# Reshaping a nanobody against a phage membrane lipoprotein

The target, a membrane lipoprotein from unclassified Caudoviricetes (possibly one domain of it): MMNKLLILIAALSTPAMAEPVSCDAIGQVAESIMMARQAEQPISKVMALVDGHGMSAVKPLVIEAYKRSSYSTESYQKKAIAEFRNDIELICYEGK

The starting nanobody, numbered sequentially rather than by an antibody scheme: EVQLVESGGGLVQAGGSLRLSCVASGITFGSYFMAWYRQPPGNERDWVATILATLTSYADSVKGRFTVSRDNAKNTLYLQMNSLEPEDTATYYCWDIPNDIWGQGTLVTVSS

Structure prediction before any mutation:
């Protein structure tokens, strides 16, 4: 679980890319995925979208987002999104 | 309510260039996960390019010719299309993937 997220972060930060992926950029990815979770999009739809758009590397992040609860109020949705983004950025920074 | 409006389509000669814009309107443009699709006349909608934060991916048919980018200050997604071919003729749509919102499309016609 933790190791899969670290592998994802390392893969997105590889030198093969034109520029390294920052922890801020990984946080933006996490934010977008949790927005889909809070919109109650089915996980199967999100996984299919990720595969169909060349972004299969973020699937472990989708799994982590969908382990979190979704909420009916906007304030709780925003909190859930911010907390998830912050948790993923923390993992990114811990990996240096 | 968020709405997406594409623009920049038109008639262009083969070998030419065109830049499409997709402007988000509404409360906030916060999505970092967006795509361009195109629908050639009489055909199904085909994936063109995706941007997720700073990550980009392209269909094989457009790699090296098309570039997707985003200007967060303007709430705008761009598609720069170079070395256009008649096969690129289509209606181009932008898609906000997490919110499942599509634009109405902009027509690109590439003449030989």
């Amino acid at each position: 679980m933790m190791n899969k997220l670290l592998i994802l972060i390392a893969a997105l930060s590889t030198p093969a890319m034109a520029e390294p992926v920052s922890c801020d950029a990984i946080g933006q990815v996490a934010e977008s995925i949790m927005m889909a979770r809070q919109a109650e999009q089915p996980i199967s739809k999100v996984m299919a979208l990720v595969d169909g758009h060349g972004m299969s590397a973020v699937k472990p992040l989708v799994i982590e987002a969908y382990k979190r609860s979704s909420y009916s109020t906007e304030s709780y949705q925003k909190k859930a999104i911010a907390e998830f983004r912050n948790d993923i950025e923390l993992i990114c920074y811990e990996g240096k | 309510e968020v709405q997406l409006v594409e623009s920049g389509g038109g008639l262009v000669q083969a070998g030419g260039s065109l830049r499409l814009s997709c402007v988000a309107s509404g409360i906030t443009f916060g999505s970092y996960f967006m795509a361009w699709y195109r629908q050639p006349p009489g055909n199904e909608r085909d994936w063109v390019a995706t941007i997720l934060a700073t990550l980009t991916s392209y269909a094989d048919s457009v790699k090296g010719r098309f570039t997707v980018s985003r200007d967060n200050a303007k709430n705008t997604l761009y598609l720069q299309m170079n070395s256009l071919e008649p096969e690129d003729t289509a209606t181009y749509y932008c898609w906000d993937i997490p919110n499942d919102i599509w634009g109405q499309g902009t027509l690109v016609t590439v003449s030989s």

Nothing was measured at the bench; all structures and effects on binding are model predictions.

## Round 1: I97->V

Variant I97->V had much higher predicted affinity than the starting nanobody and became the reference. In CDR3, valine kept isoleucine's contact with target L49 and added a backbone hydrogen bond to target Q41. Binder F33 gained contacts with target S32, V46 and L49, while binder Y37, W47 and T50 lost theirs with target H53. Removing one carbon may have let the loop settle closer, shifting the whole interface.

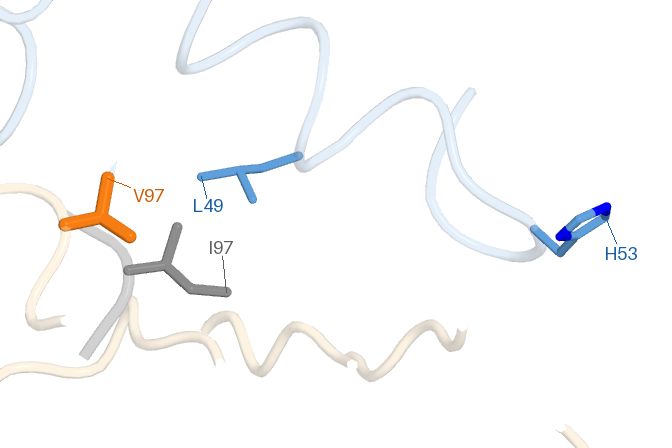
I97->V near target L49 and H53, with the old side chain in gray, the new one in orange and target residues in blue. Only one of the repeated predictions is pictured each time, with dashes for its possible hydrogen bonds; some don't hold up in repeat predictions, and the text doesn't count them.

## Round 2: L55->M

Introducing L55->M left predicted binding about steady, so the reference stayed. At this CDR2 position, leucine touched target M55, and the longer methionine also reached target L12 and V58. However, binder L52 lost its contact with target I33, which may have offset the gain.

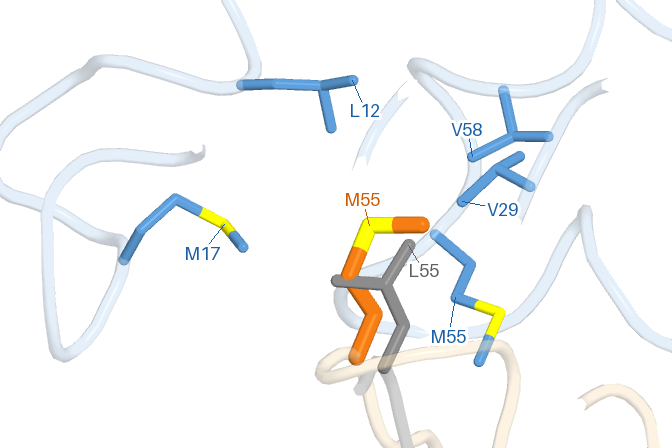
L55->M among target L12, V29, M55 and V58.

## Round 3: F29->I and D100->L

The variant with F29->I and D100->L was predicted to be a far weaker binder and was dropped. It could not be placed reliably on the target. Binder F29, in CDR1, had made no consistent contact, while D100, in CDR3, had rested against target Q41. Leucine may suit that polar neighbor poorly, or losing the phenylalanine may have disturbed CDR1; the pair could not separate these possibilities.

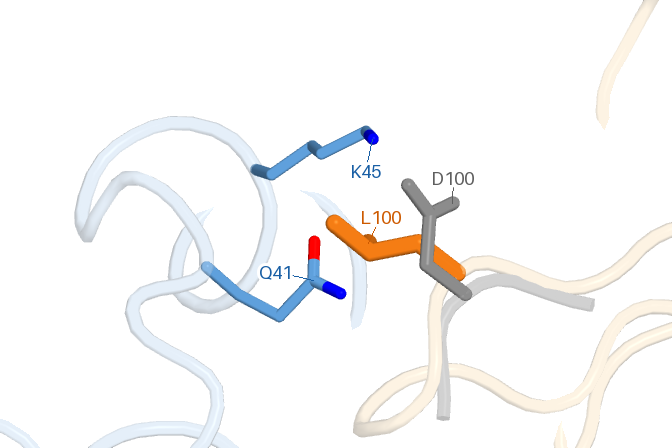
D100->L laid onto the earlier design's pose, near target Q41 and K45.

## Round 4: S57->G and Y58->F

Together, S57->G and Y58->F made the binder superior in predicted affinity, and the variant became the reference. In CDR2, serine had lain against target G52 and M55, whereas glycine only grazed target H53 and M55. Binder residue 58 went from brushing target H53 to a backbone-to-backbone hydrogen bond with it. Binder W47 also gained target G52, and binder L55 gained target V29. Glycine may have let the two backbones approach, though neither substitution was tested alone.

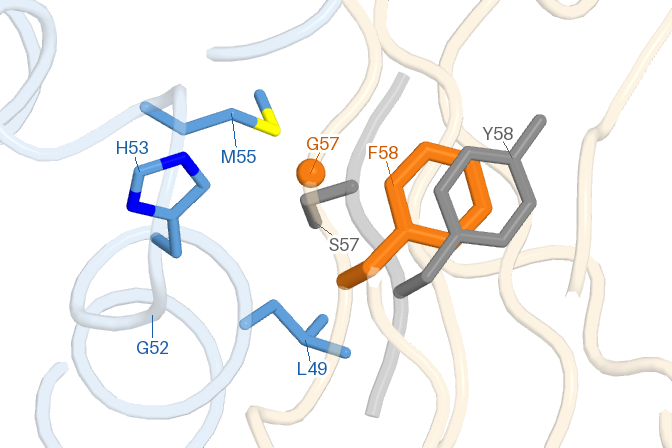
S57->G and Y58->F beside target G52, H53 and M55.

## Round 5: L52->N

Variant L52->N had far lower predicted affinity than the reference, with no dependable binding position, and was discarded. This CDR2 leucine had nestled among target V29, I33, M55 and V58, all hydrophobic. Asparagine is similar in size, but its amide needs hydrogen-bond partners that those side chains scarcely offer. This single substitution suggested that the site needs a nonpolar occupant.

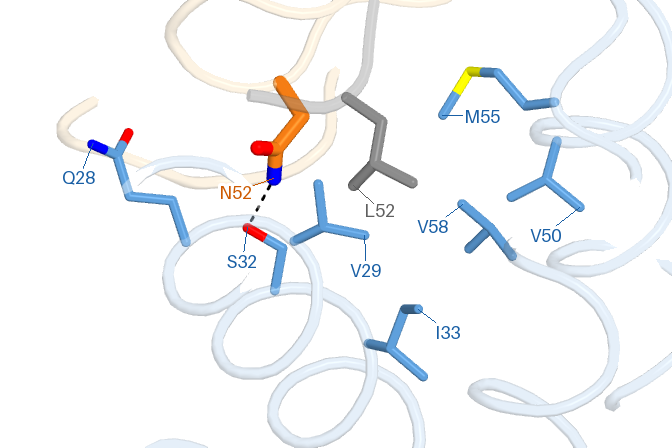
L52->N among target V29, I33, M55 and V58.

## Round 6: L52->N and L55->F

Introducing L52->N with L55->F gave much looser predicted binding, and the reference stood. The two CDR2 leucines had shared target V29 and M55, and without them the model found no convincing complex. Since L52->N was already damaging alone, this showed only that phenylalanine at binder position 55 did not rescue it.

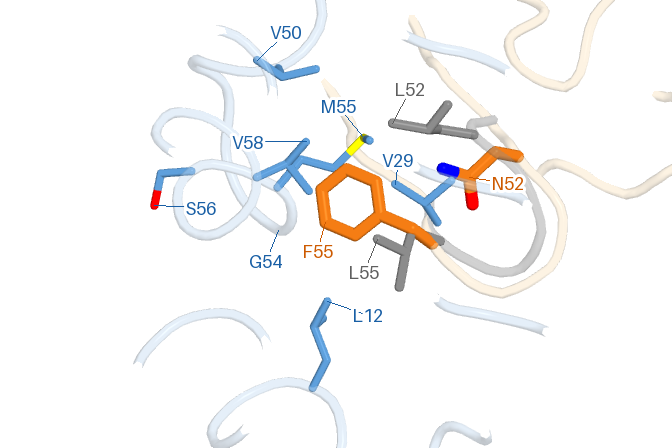
L55->F and L52->N laid onto the earlier design's pose, near target L12, V29, M55 and V58.

## Round 7: Y32->F and T56->I

With Y32->F and T56->I, the nanobody was predicted to be about as effective a binder as the reference, which was retained. In CDR1, tyrosine had skimmed target Q28 and S32, and phenylalanine skimmed only S32. In CDR2, threonine had brushed target H53, G54 and M55, and isoleucine brushed only M55. With contacts so light, neither lost hydroxyl appeared to matter much.

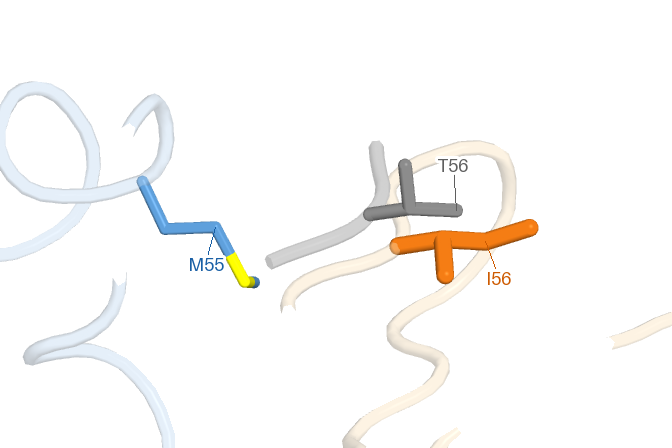
T56->I next to target M55.

## Round 8: F33->I and L55->R

F33->I with L55->R made the binder far inferior in predicted affinity, with no trustworthy pose, and neither was kept. The CDR1 ring of binder F33 had spanned target S32, A36, V46 and L49, a surface isoleucine probably could not cover. Arginine put a charge where binder L55 had met the hydrophobic target V29 and M55. Either change could have been responsible.

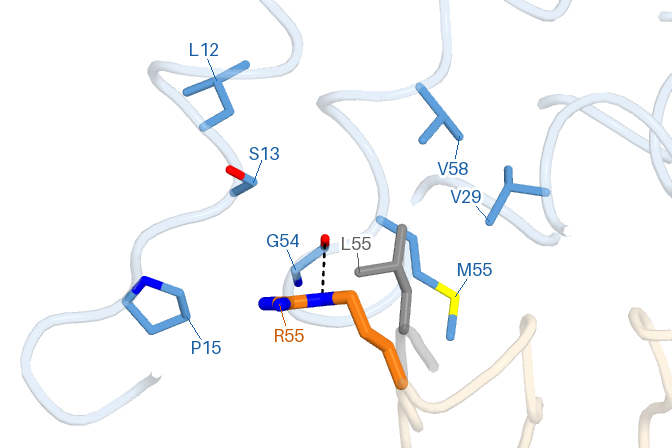
L55->R near target L12, V29, M55 and V58.

## Round 9: Y32->F and T50->H

The Y32->F, T50->H variant had much lower predicted affinity and was set aside, its placement on the target uncertain. Binder T50, in CDR2, had hydrogen-bonded to the backbone of target L49 while fitting against target L49 and M55. A histidine ring might crowd that spot and lose the bond. Because the peripheral Y32->F had been tolerated in round 7, T50->H was the likelier cause.

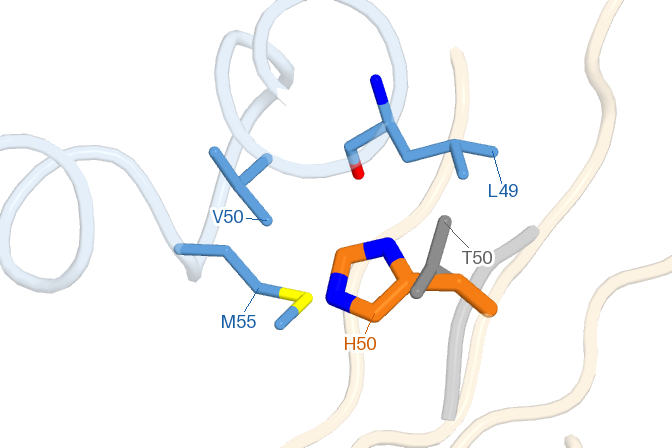
T50->H laid onto the earlier design's pose, near target L49, V50 and M55.

## Round 10: T50->Y and P98->D

With T50->Y and P98->D introduced, predicted binding was far looser, and the reference was unchanged. No reliable complex emerged. Tyrosine again put a bulky ring into threonine's niche by target L49 and M55. In CDR3, aspartate replaced a rigid, nonpolar proline that had leaned on target M35. Crowding, a misplaced charge or both could explain the loss.

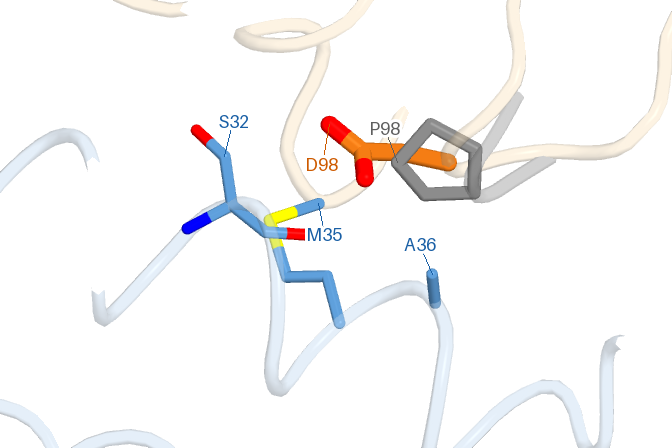
P98->D laid onto the earlier design's pose, near target S32, M35 and A36.

## Round 11: A53->Y and F58->Y

The variant carrying A53->Y and F58->Y was predicted to be a stronger binder and became the reference. In CDR2, alanine had touched target Q28 and V29, and the tyrosine ring extended along that helix to target A25. Binder position 58, back to its original tyrosine, lost its backbone bond to target H53 and held no consistent contact. The broader coverage by binder Y53 was the more plausible source of the gain, though it was not isolated.

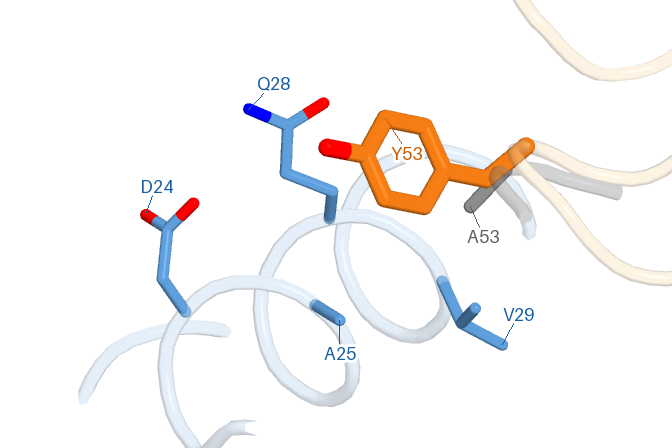
A53->Y against target A25, Q28 and V29.

## Round 12: L55->M

On this background, L55->M made the binder far inferior in predicted affinity and was not adopted. As in round 2, methionine added target L12 and V58 to leucine's contact with target M55, and this time binder L52 also gained target V58. These contacts did not explain the decline. A substitution that was neutral in one design was costly in another, even while touching more of the target.

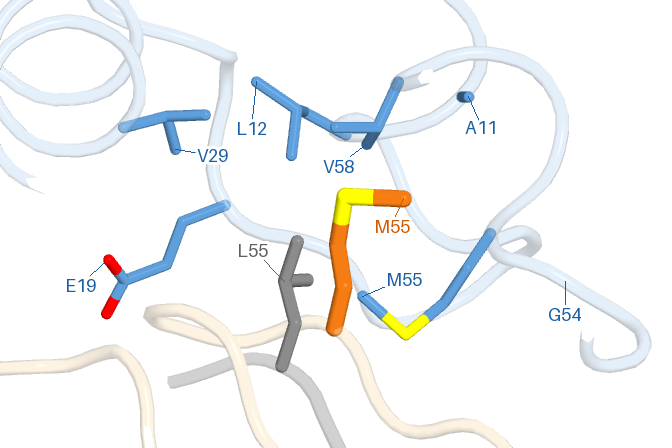
L55->M near target L12, V29, M55 and V58.

## Round 13: T54->V and D100->N

The T54->V, D100->N variant had higher predicted affinity and took over as the reference. Binder position 54, in CDR2, made no lasting contact before or after, and position 100, in CDR3, still only grazed target Q41. The gains appeared elsewhere: binder Y58 formed the backbone bond with target H53, and framework residue D60 also hydrogen-bonded to that histidine. The effect was presumably indirect and could not be assigned to either substitution.

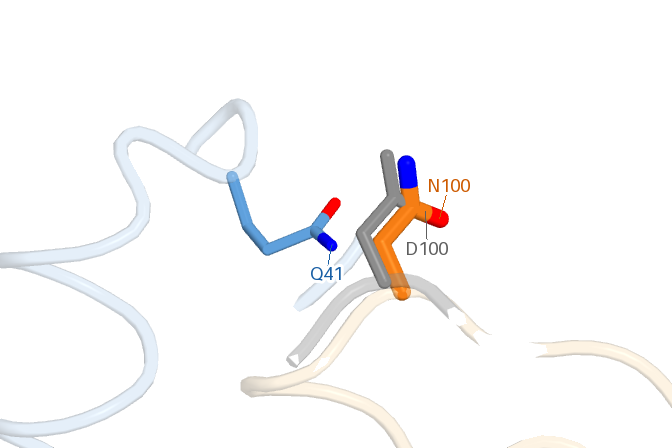
D100->N near target Q41.

## Round 14: T50->S and Y58->Q

Introducing T50->S and Y58->Q loosened predicted binding, so both were left behind. Serine preserved the hydrogen bond and contact with target L49 but, lacking threonine's methyl, lost target M55. Glutamine kept the bond to target H53, which uses only backbone atoms. The missing methyl offered one explanation, although losing the ring at binder position 58 may also have mattered.

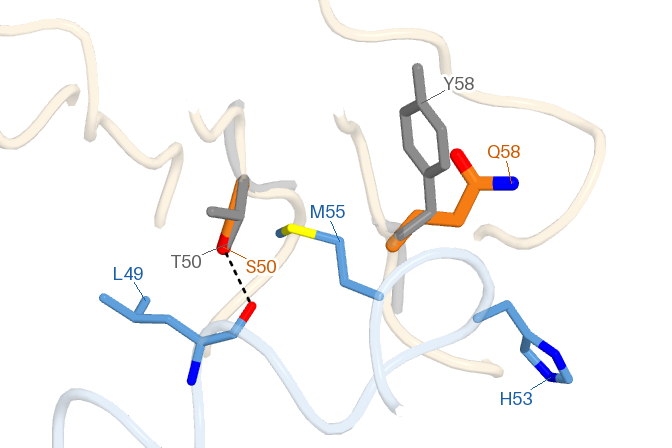
T50->S and Y58->Q beside target L49, H53 and M55.

## Round 15: Y32->H and Y53->G

With Y32->H and Y53->G, the nanobody was predicted to be a much weaker binder, and the reference held. Glycine gave up the ring's contacts with target A25, Q28 and V29. Histidine left target Q28, where binder Y32 had rested, and only brushed target S32 and M35. Binder F33 and P98 both lost target A36. New contacts, binder S31 with target Q28 and binder F33 with target V50, apparently could not make up for uncovering the helix.

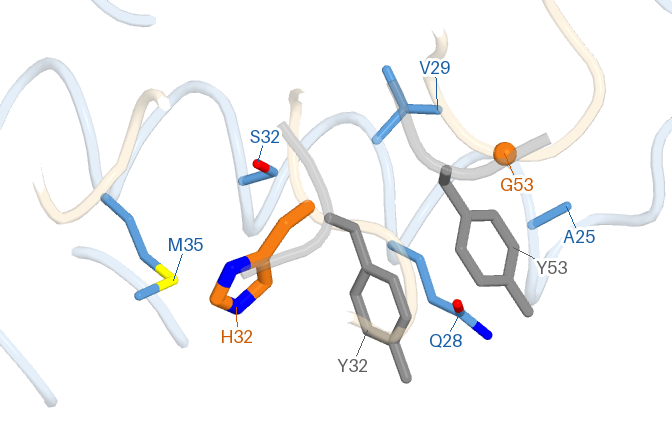
Y53->G and Y32->H along target A25, Q28, V29, S32 and M35.

## Round 16: Y53->K and G57->S

Y53->K with G57->S left the binder far inferior in predicted affinity, and neither was carried forward. Lysine touched and hydrogen-bonded to target Q28 but abandoned target A25 and V29. Serine lay against target G52 and M55 and bonded to the G52 backbone. Meanwhile, binder W47 lost target G52, and binder Y58 and D60 lost their bonds to target H53. The new hydrogen bonds seemingly did not repay these losses, to which either substitution may have contributed.

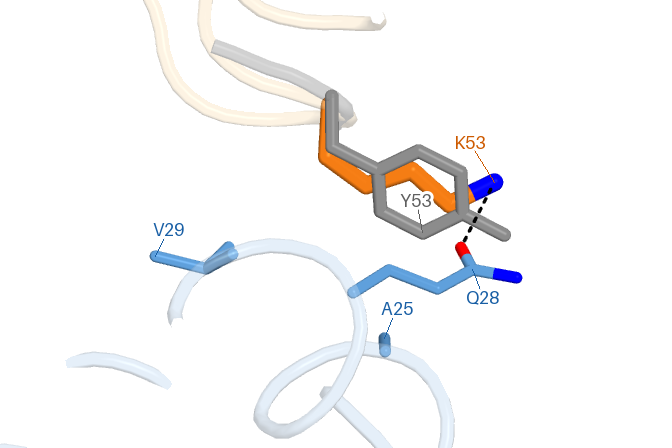
Y53->K near target A25, Q28 and V29.

## The final design

The best design came from round 13: EVQLVESGGGLVQAGGSLRLSCVASGITFGSYFMAWYRQPPGNERDWVATILYVLTGYADSVKGRFTVSRDNAKNTLYLQMNSLEPEDTATYYCWDVPNNIWGQGTLVTVSS

It carried A53->Y, T54->V, S57->G, I97->V and D100->N. Its interface was modelled with confidence, and it was predicted to bind far better than the starting nanobody.

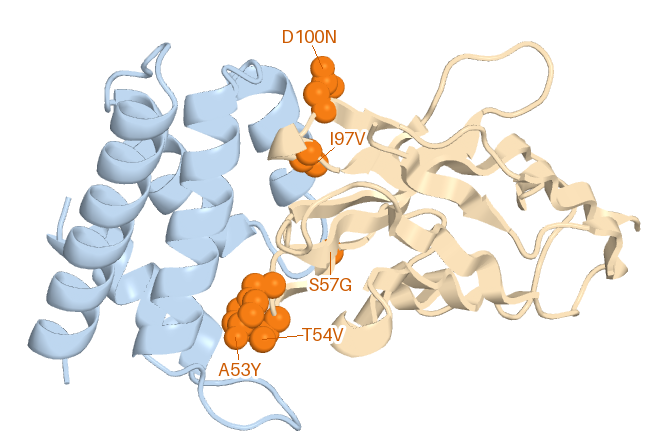
The final complex, with the target in pale blue, the binder in pale orange and the side chains that differ from the start as orange spheres.

## What this target wants from a binder

The predictions favored nonpolar coverage of the target's helices. The clearest single-substitution evidence supported valine at binder position 97, against target L49 with its backbone bonded to target Q41, and leucine at 52, against target V29, I33 and M55. Binder F33 and P98 met the surface around target A36, L55 met target L12, V29 and M55, and framework Y37 and W47 joined CDR3's W95 around target L49.

Paired substitutions pointed, less certainly, to an aromatic ring at binder position 53 over target A25, Q28 and V29, and to threonine at 50, with a hydroxyl for the target L49 backbone and a methyl for target M55. They also favored glycine at 57, beside the Y58 backbone and D60 side chain that bonded to target H53.

The predictions argued against asparagine at binder position 52 and, in the later background, methionine at 55. Rings at 50, charges at 53, 55 or 98, and a smaller residue at 33 appeared only in poorly performing pairs and deserve caution. Extra contacts helped little unless the existing hydrophobic fit and hydrogen bonds survived, and even then did not guarantee tighter predicted binding.